How does a small helical protein grip a surface that mixes greasy side chains with hydroxyl groups, charges and exposed backbone? That is the problem posed by this site on an EthD domain-containing protein from Frankiaceae. Covering nonpolar atoms is generally favorable, but every polar group that loses its water needs a new partner.

The target's sequence is: MIRLSVLYPKTEGATFDHDYYLNSHIPMACRMWGLTQVEVDRGIRGPYVAAAHFRFESMDELKKAMSADSSEISSDLANYTTITPVMQISELAD

The starting minibinder, 82 residues long, is: MSAPERLEAEGRRLLEEKVEEFRRLIREGKVGRLDVAQIFLLLDIVRAILKREAEKGGVEEDVANDIIFDILMELYRRLNEV

Modelled complex:
């Protein structure tokens, strides 16, 4: 199992629309990537204002999703944030 | 040079081109250093070009996905470091 974590760092002067992210962007991304579940976080303390965690069966599935035409997903970022996300790819521990 | 090797070489060439283009836009004051819209526009352009080149070259989908992924992840890293 592979996890893609998309983390939005607290950035001076930046904005993040949590409601749009949860209710519009995330459903779009899941639809386009064929995913049924994602964990979405609102930051309380620490370096990130928000995060989303997508689970893939394998690196090949993640690579396929990231290599597909995702211009609709990427262009939608401007509708909810000015923050450039940080991405972490992890293998789930036993 | 095999078709996958040609695709990777083209991907590296495009990566360097887009990094230099982004640096130039910043020097000229046309975009900010952390302009998320510009970063993702450049990623989308490179992705589209490489997918077309892979199809034309007959590169198998899984092999093409691997090459394109590596190029895009490196480009993202480089654009965030400019």
């Amino acid at each position: 199992m592979i996890r893609l974590s998309v983390l939005y760092p607290k950035t001076e002067g930046a904005t993040f629309d949590h409601d749009y992210y949860l209710n519009s962007h995330i459903p779009m991304a899941c639809r386009m990537w064929g995913l049924t579940q994602v964990e979405v976080d609102r930051g309380i303390r620490g370096p990130y204002v928000a995060a989303a965690h997508f689970r893939f069966e394998s690196m090949d599935e993640l690579k396929k999703a990231m290599s597909a035409d995702s211009s609709e997903i990427s262009s939608d970022l401007a509708n909810y944030t000015t923050i450039t996300p940080v991405m972490q790819i992890s293998e789930l521990a036993d | 040079m095999s078709a996958p090797e040609r695709l990777e070489a083209e991907g590296r060439r495009l990566l360097e081109e887009k990094v230099e283009e982004f640096r130039r836009l910043i020097r000229e004051g046309k975009v900010g250093r952390l302009d998320v819209a510009q970063i993702f526009l450049l990623l989308d352009i490179v992705r589209a070009i490489l997918k077309r080149e892979a199809e034309k070259g007959g590169v198998e989908e899984d092999v093409a996905n691997d090459i394109i992924f590596d190029i895009l992840m490196e480009l993202y890293r480089r654009l965030n470091e400019v």

All structures and outcomes here come from computation, and none has been measured in an experiment. Each mutant is compared with the parent, meaning the best design so far, and replacements are always in the binder. At the start, the binder meets the target through V36, F40, D44 and R47 on helix 2 and N65, D66, I68, F69 and Y76 on helix 3.

The first mutant, Y76R+N80E, is predicted to bind less strongly than the parent. Y76 lies against the target's T84 and M87 and hydrogen-bonds to the backbone of P85. Arginine keeps that bond and the M87 contact but loses T84, while position 80, also on helix 3, only grazes the target with either side chain. A flexible arginine may cover this patch less well than a flat ring, although the two replacements cannot be judged separately.

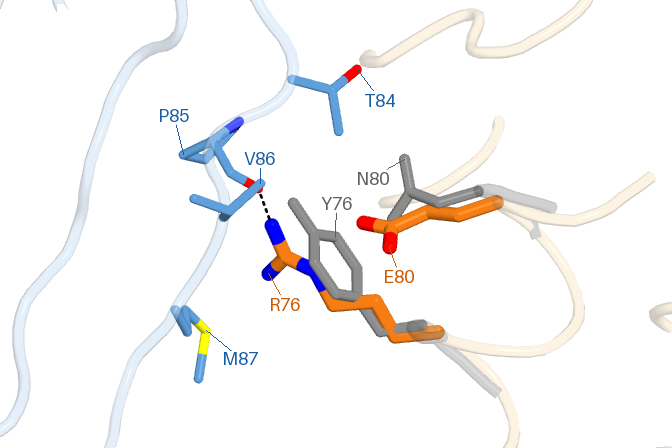
Y76R+N80E near target T84, P85, V86 and M87, with old side chains in gray, new ones in orange and target residues in blue. These views use one predicted model apiece and draw its polar contacts as dashes; the discussion ignores those that don't recur across predictions.

D66L seems to diminish predicted affinity greatly. In the parent, D66 forms a salt bridge with the target's K63, which leucine cannot do. The mutant has no reliable modelled placement on the target, so the missing charge pair is only a likely explanation.

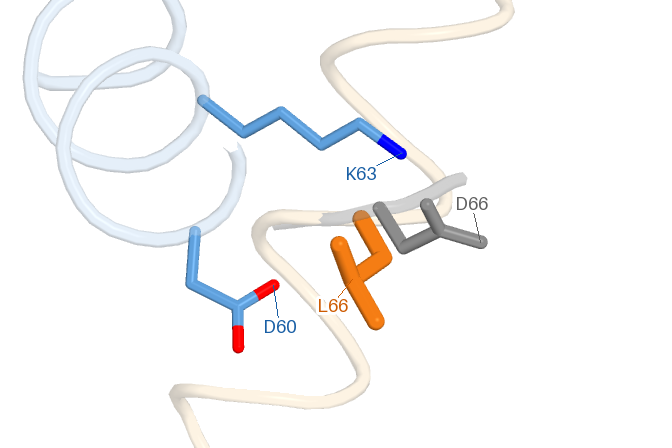
D66L beside target D60 and K63.

With M73F, the binder is expected to hold the target less firmly. M73, on helix 3, hardly reaches the target's I89, whereas phenylalanine rests against both M87 and I89. New polar contacts appear too, but on helix 2, V36, F40 and D44 lose their packing on target T82, P85 and S71, respectively. The ring may buy local contact at the cost of the neighboring helix's fit.

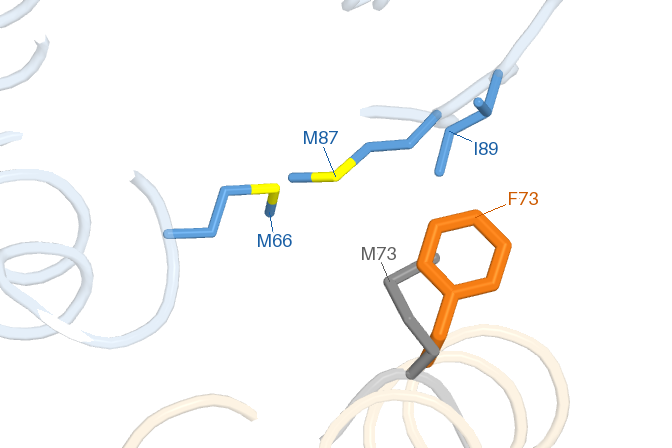
M73F with target M66, M87 and I89.

The binder is next changed by K51R, and a large predicted enhancement of binding follows. From helix 2, lysine only brushes the target's S67, A68 and D69, where a helix runs into a loop. Arginine hydrogen-bonds to the S67 backbone and settles against A68 and D69. Its broad guanidinium group, rich in hydrogen-bond donors, plausibly suits this helix end better than a small amino group of the same charge. This mutant becomes the parent.

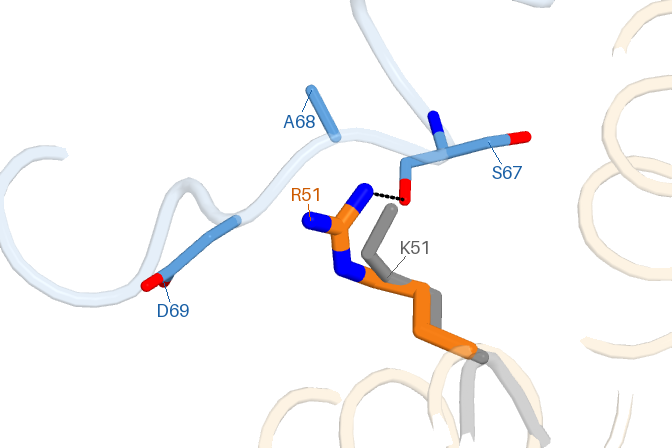
K51R alongside target S67, A68 and D69.

Adding R51M+I68Y should make binding much weaker. Methionine removes the charge and the donors that R51 presents to target S67, A68 and D69, and tyrosine puts a bulky ring where I68 rests on the same S67. No dependable bound structure emerges, and either replacement could be responsible.

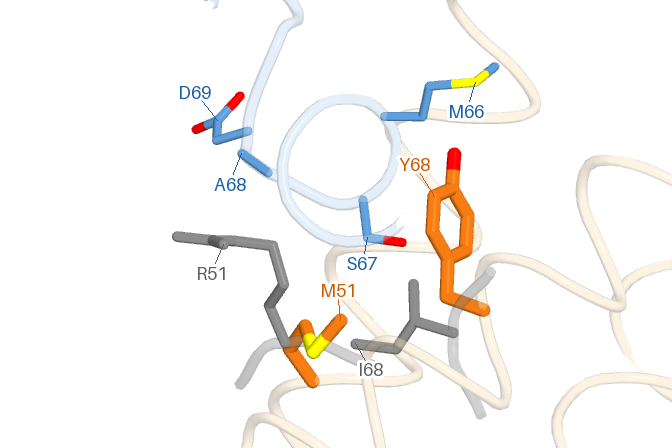
R51M+I68Y around target M66, S67, A68 and D69.

For R47S+F69Y, computed binding worsens sharply. R47 hydrogen-bonds to the target's S70 and to the backbone of M66 and A68, and the much shorter serine makes none of these bonds. F69 sits among the target's M59, K63, M66 and I89, whereas tyrosine keeps K63 and M66 but exchanges M59 and I89 for L62. A polar network and a nonpolar contact change together, so their shares of the loss are unknown.

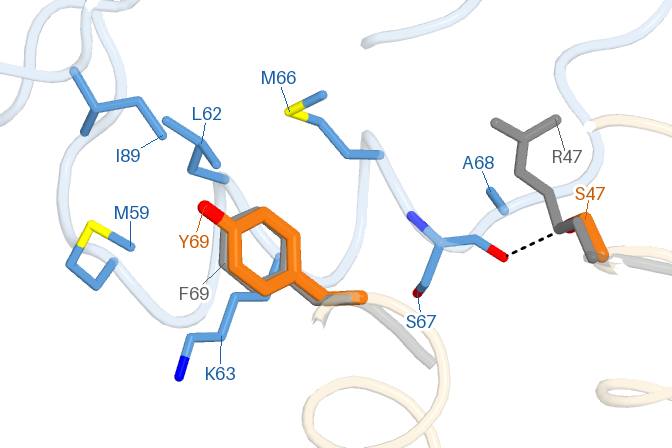
R47S+F69Y with target M59, L62, K63, M66, S67, A68 and I89.

The L34N mutant is predicted to bind more strongly than the parent. L34, in a binder loop, makes a hydrogen bond to the target's T84 through its backbone, while asparagine merely skims T82 and T84. A polar side chain may suit this peripheral spot, but the contacts do not explain the gain. L34N is carried forward with K51R.

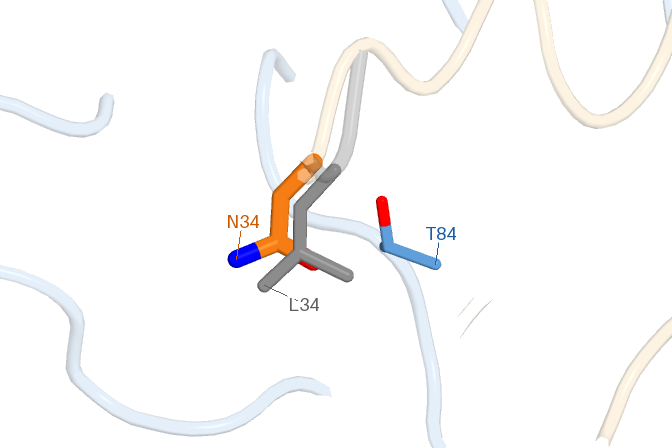
L34N next to target T84.

F69H appears to cut modelled affinity severely. Phenylalanine offers a wholly nonpolar ring to the target's M59, M66 and I89 and also lies against K63. Histidine is aromatic too, but it is smaller, and its nitrogens need polar partners. The mutant cannot be placed on the target with confidence, but as a single replacement it suggests that this position needs a hydrophobic side chain.

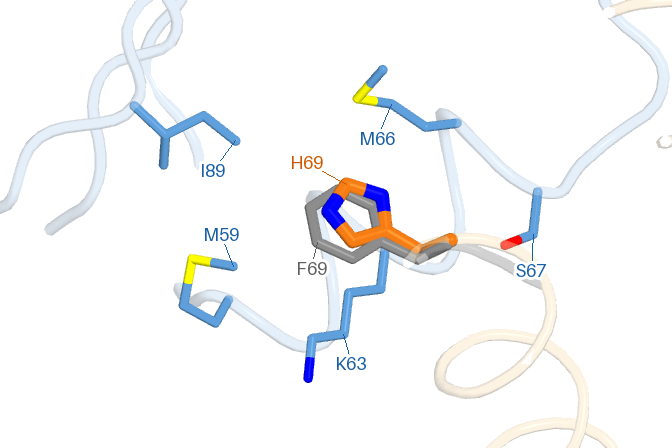
F69H, laid onto the parent's pose, with target M59, K63, M66, S67 and I89.

With E61D+F69L, the binder is expected to hold the target far less firmly. E61, on helix 3, has only a glancing contact with the target's K64, and aspartate makes no lasting contact at all. Leucine at 69 still meets target K63 and M66 but no longer reaches M59 or I89. The leucine is the likelier cause, which would mean that size and shape matter along with hydrophobicity, though E61D may contribute.

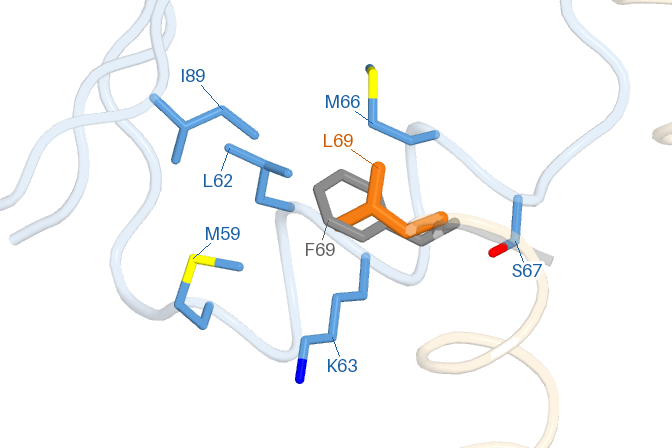
F69L among target M59, L62, K63, M66, S67 and I89.

The next change is I39K+D62R, and the predicted result is stronger binding. On helix 2, I39 scarcely meets the target's T84, whereas lysine hydrogen-bonds to it. On helix 3, D62 has no stable partner, whereas arginine lies against the target's D60, bringing a positive charge to an acidic residue. Binder V36 also picks up target L77. Both replacements make chemical sense, and neither can claim the gain alone. Both join the parent.

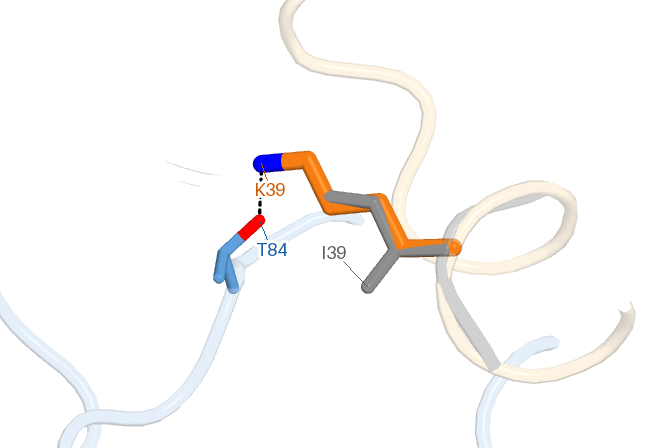
I39K beside target T84.

Introducing D66W should make binding weaker. Tryptophan leans on the target's K63 but cannot form the aspartate's salt bridge, and binder R51 loses its contact with target D69. Two different uncharged residues have now fared worse at position 66, which suggests that packing near K63 is no substitute for pairing with its charge.

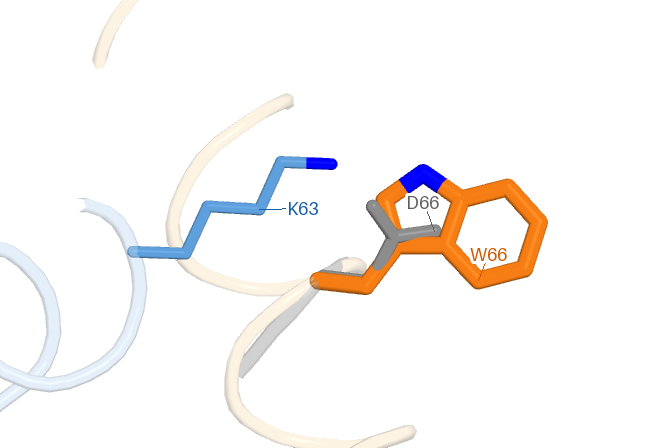
D66W next to target K63.

For K39H, predicted binding worsens. The lysine's hydrogen bond to the target's T84 disappears, leaving histidine in only faint contact, much as isoleucine is in the starting design. Histidine can form hydrogen bonds in principle, so the lysine's advantage may lie in its reach and flexibility.

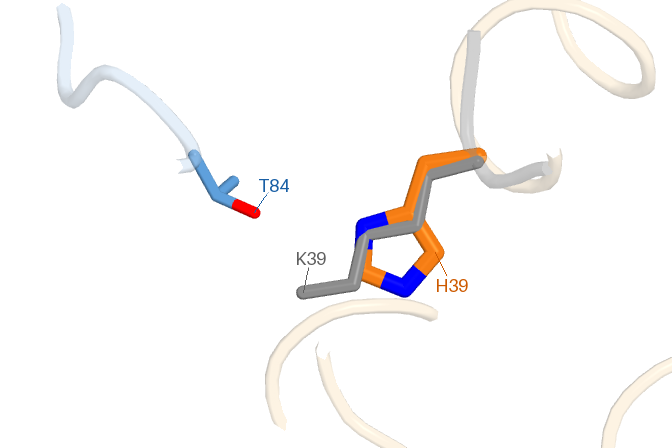
K39H near target T84.

The R51Y mutant is computed to bind less strongly than the parent. In the current parent, R51 rests on the target's A68 and D69, although its earlier hydrogen bond to S67 is no longer seen. Tyrosine lies on S67 instead, and binder N65 loses its hydrogen bond to S67 and its packing on S67 and K63. The ring seems both to abandon the loop and to disturb a neighbor's contacts.

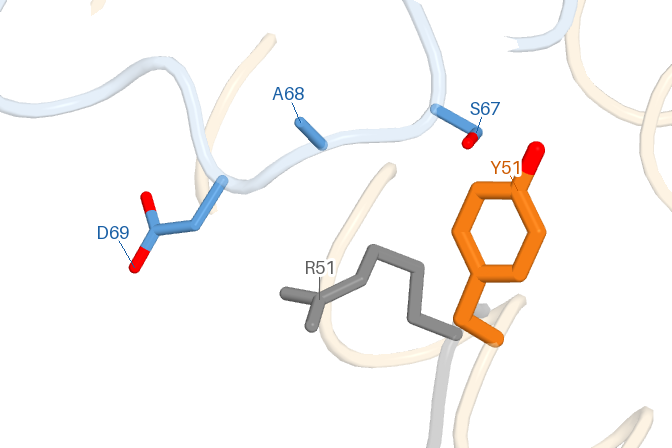
R51Y with target S67, A68 and D69.

R62K seems to leave predicted affinity about where it was. Like arginine, lysine lies against the target's D60, and it adds a salt bridge there. However, binder D66 now sits close to the like-charged D60, which may offset that benefit. Either positive residue appears acceptable, and the parent keeps R62.

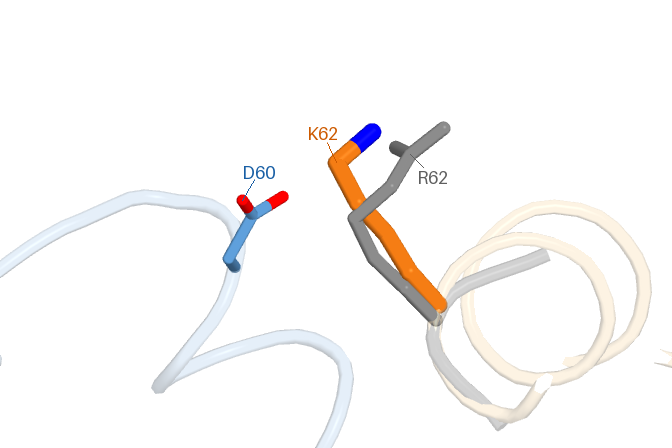
R62K beside target D60.

With N65T, the binder is predicted to hold the target less firmly. In the parent, N65 lies across the target's K63, K64 and S67 and hydrogen-bonds to S67 through its own backbone. Threonine keeps that bond and touches both lysines but loses the packing on S67. Binder R51 and R62 also slip away from target D69 and D60, respectively. Branching close to the backbone may alter how the helices seat.

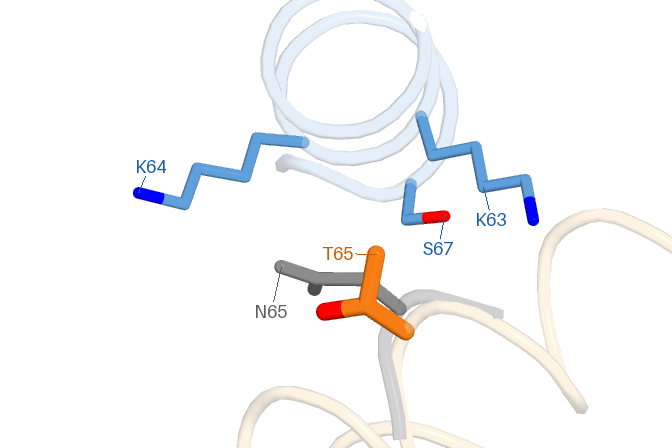
N65T among target K63, K64 and S67.

The binder is changed by V36W+N80H, and a large computed impairment follows. V36 nestles against the target's L77, T82, I83 and T84, and tryptophan trades I83 for A78. Position 80 stays marginal. Binder N34 gains a backbone hydrogen bond to T84, but K39 loses its bond to that threonine and Y76 no longer rests on it. Crowding by the large indole is a reasonable inference, though N80H cannot be excluded.

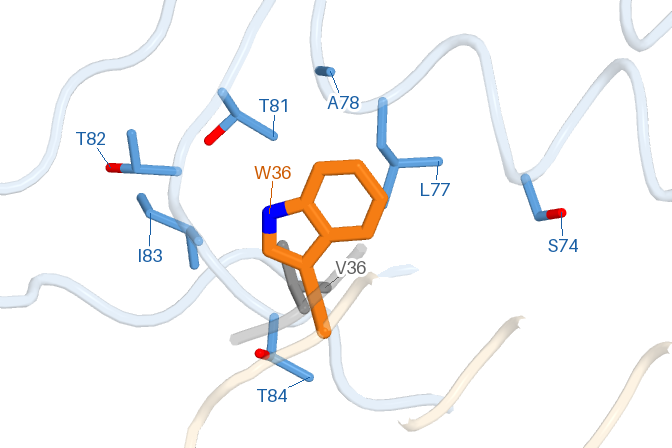
V36W with target S74, L77, A78, T81, T82, I83 and T84.

The best design of the series carries L34N+I39K+K51R+D62R. It ranks far above the start in predicted binding, and its interface is modelled with confidence.

Its sequence is: MSAPERLEAEGRRLLEEKVEEFRRLIREGKVGRNDVAQKFLLLDIVRAILRREAEKGGVEERVANDIIFDILMELYRRLNEV

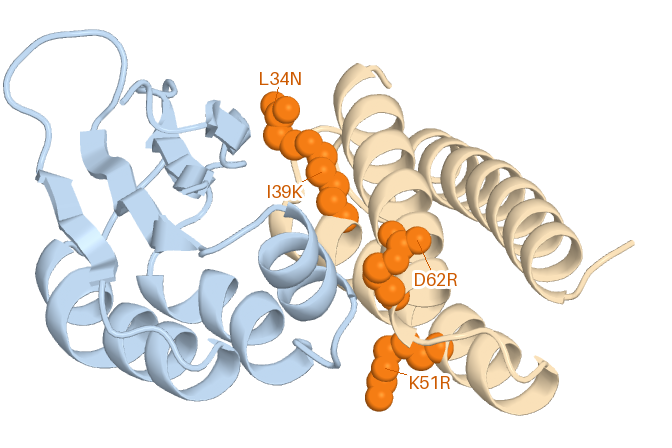
The whole final complex, with the target in pale blue, the binder in pale orange and the side chains that differ from the start as orange spheres.

Against this target, the predictions favor closely fitted nonpolar contacts flanked by long polar side chains. Binder position 69 does best with phenylalanine against target M59, K63, M66 and I89. Histidine fares much worse there, as do the double mutants containing leucine or tyrosine. The favored design also keeps a compact V36 and an aromatic Y76 around target T84, and R47 bonded to target M66 and S70, though the evidence for these three comes only from paired replacements. F40, D44 and I68 complete the contact surface, but none is tested alone.

Among the polar positions, the clearest predicted preferences are arginine at 51, facing target A68 and D69, and aspartate at 66, paired with target K63. Asparagine is preferred to threonine at 65 and to leucine at 34. Lysine at 39 reaches target T84, and either arginine or lysine at 62 suits target D60. The predictions discourage removing the charge at 66 or adding aromatic bulk at 51 or 73, and probably at 36, where a new ring makes contacts of its own while others across the interface are lost.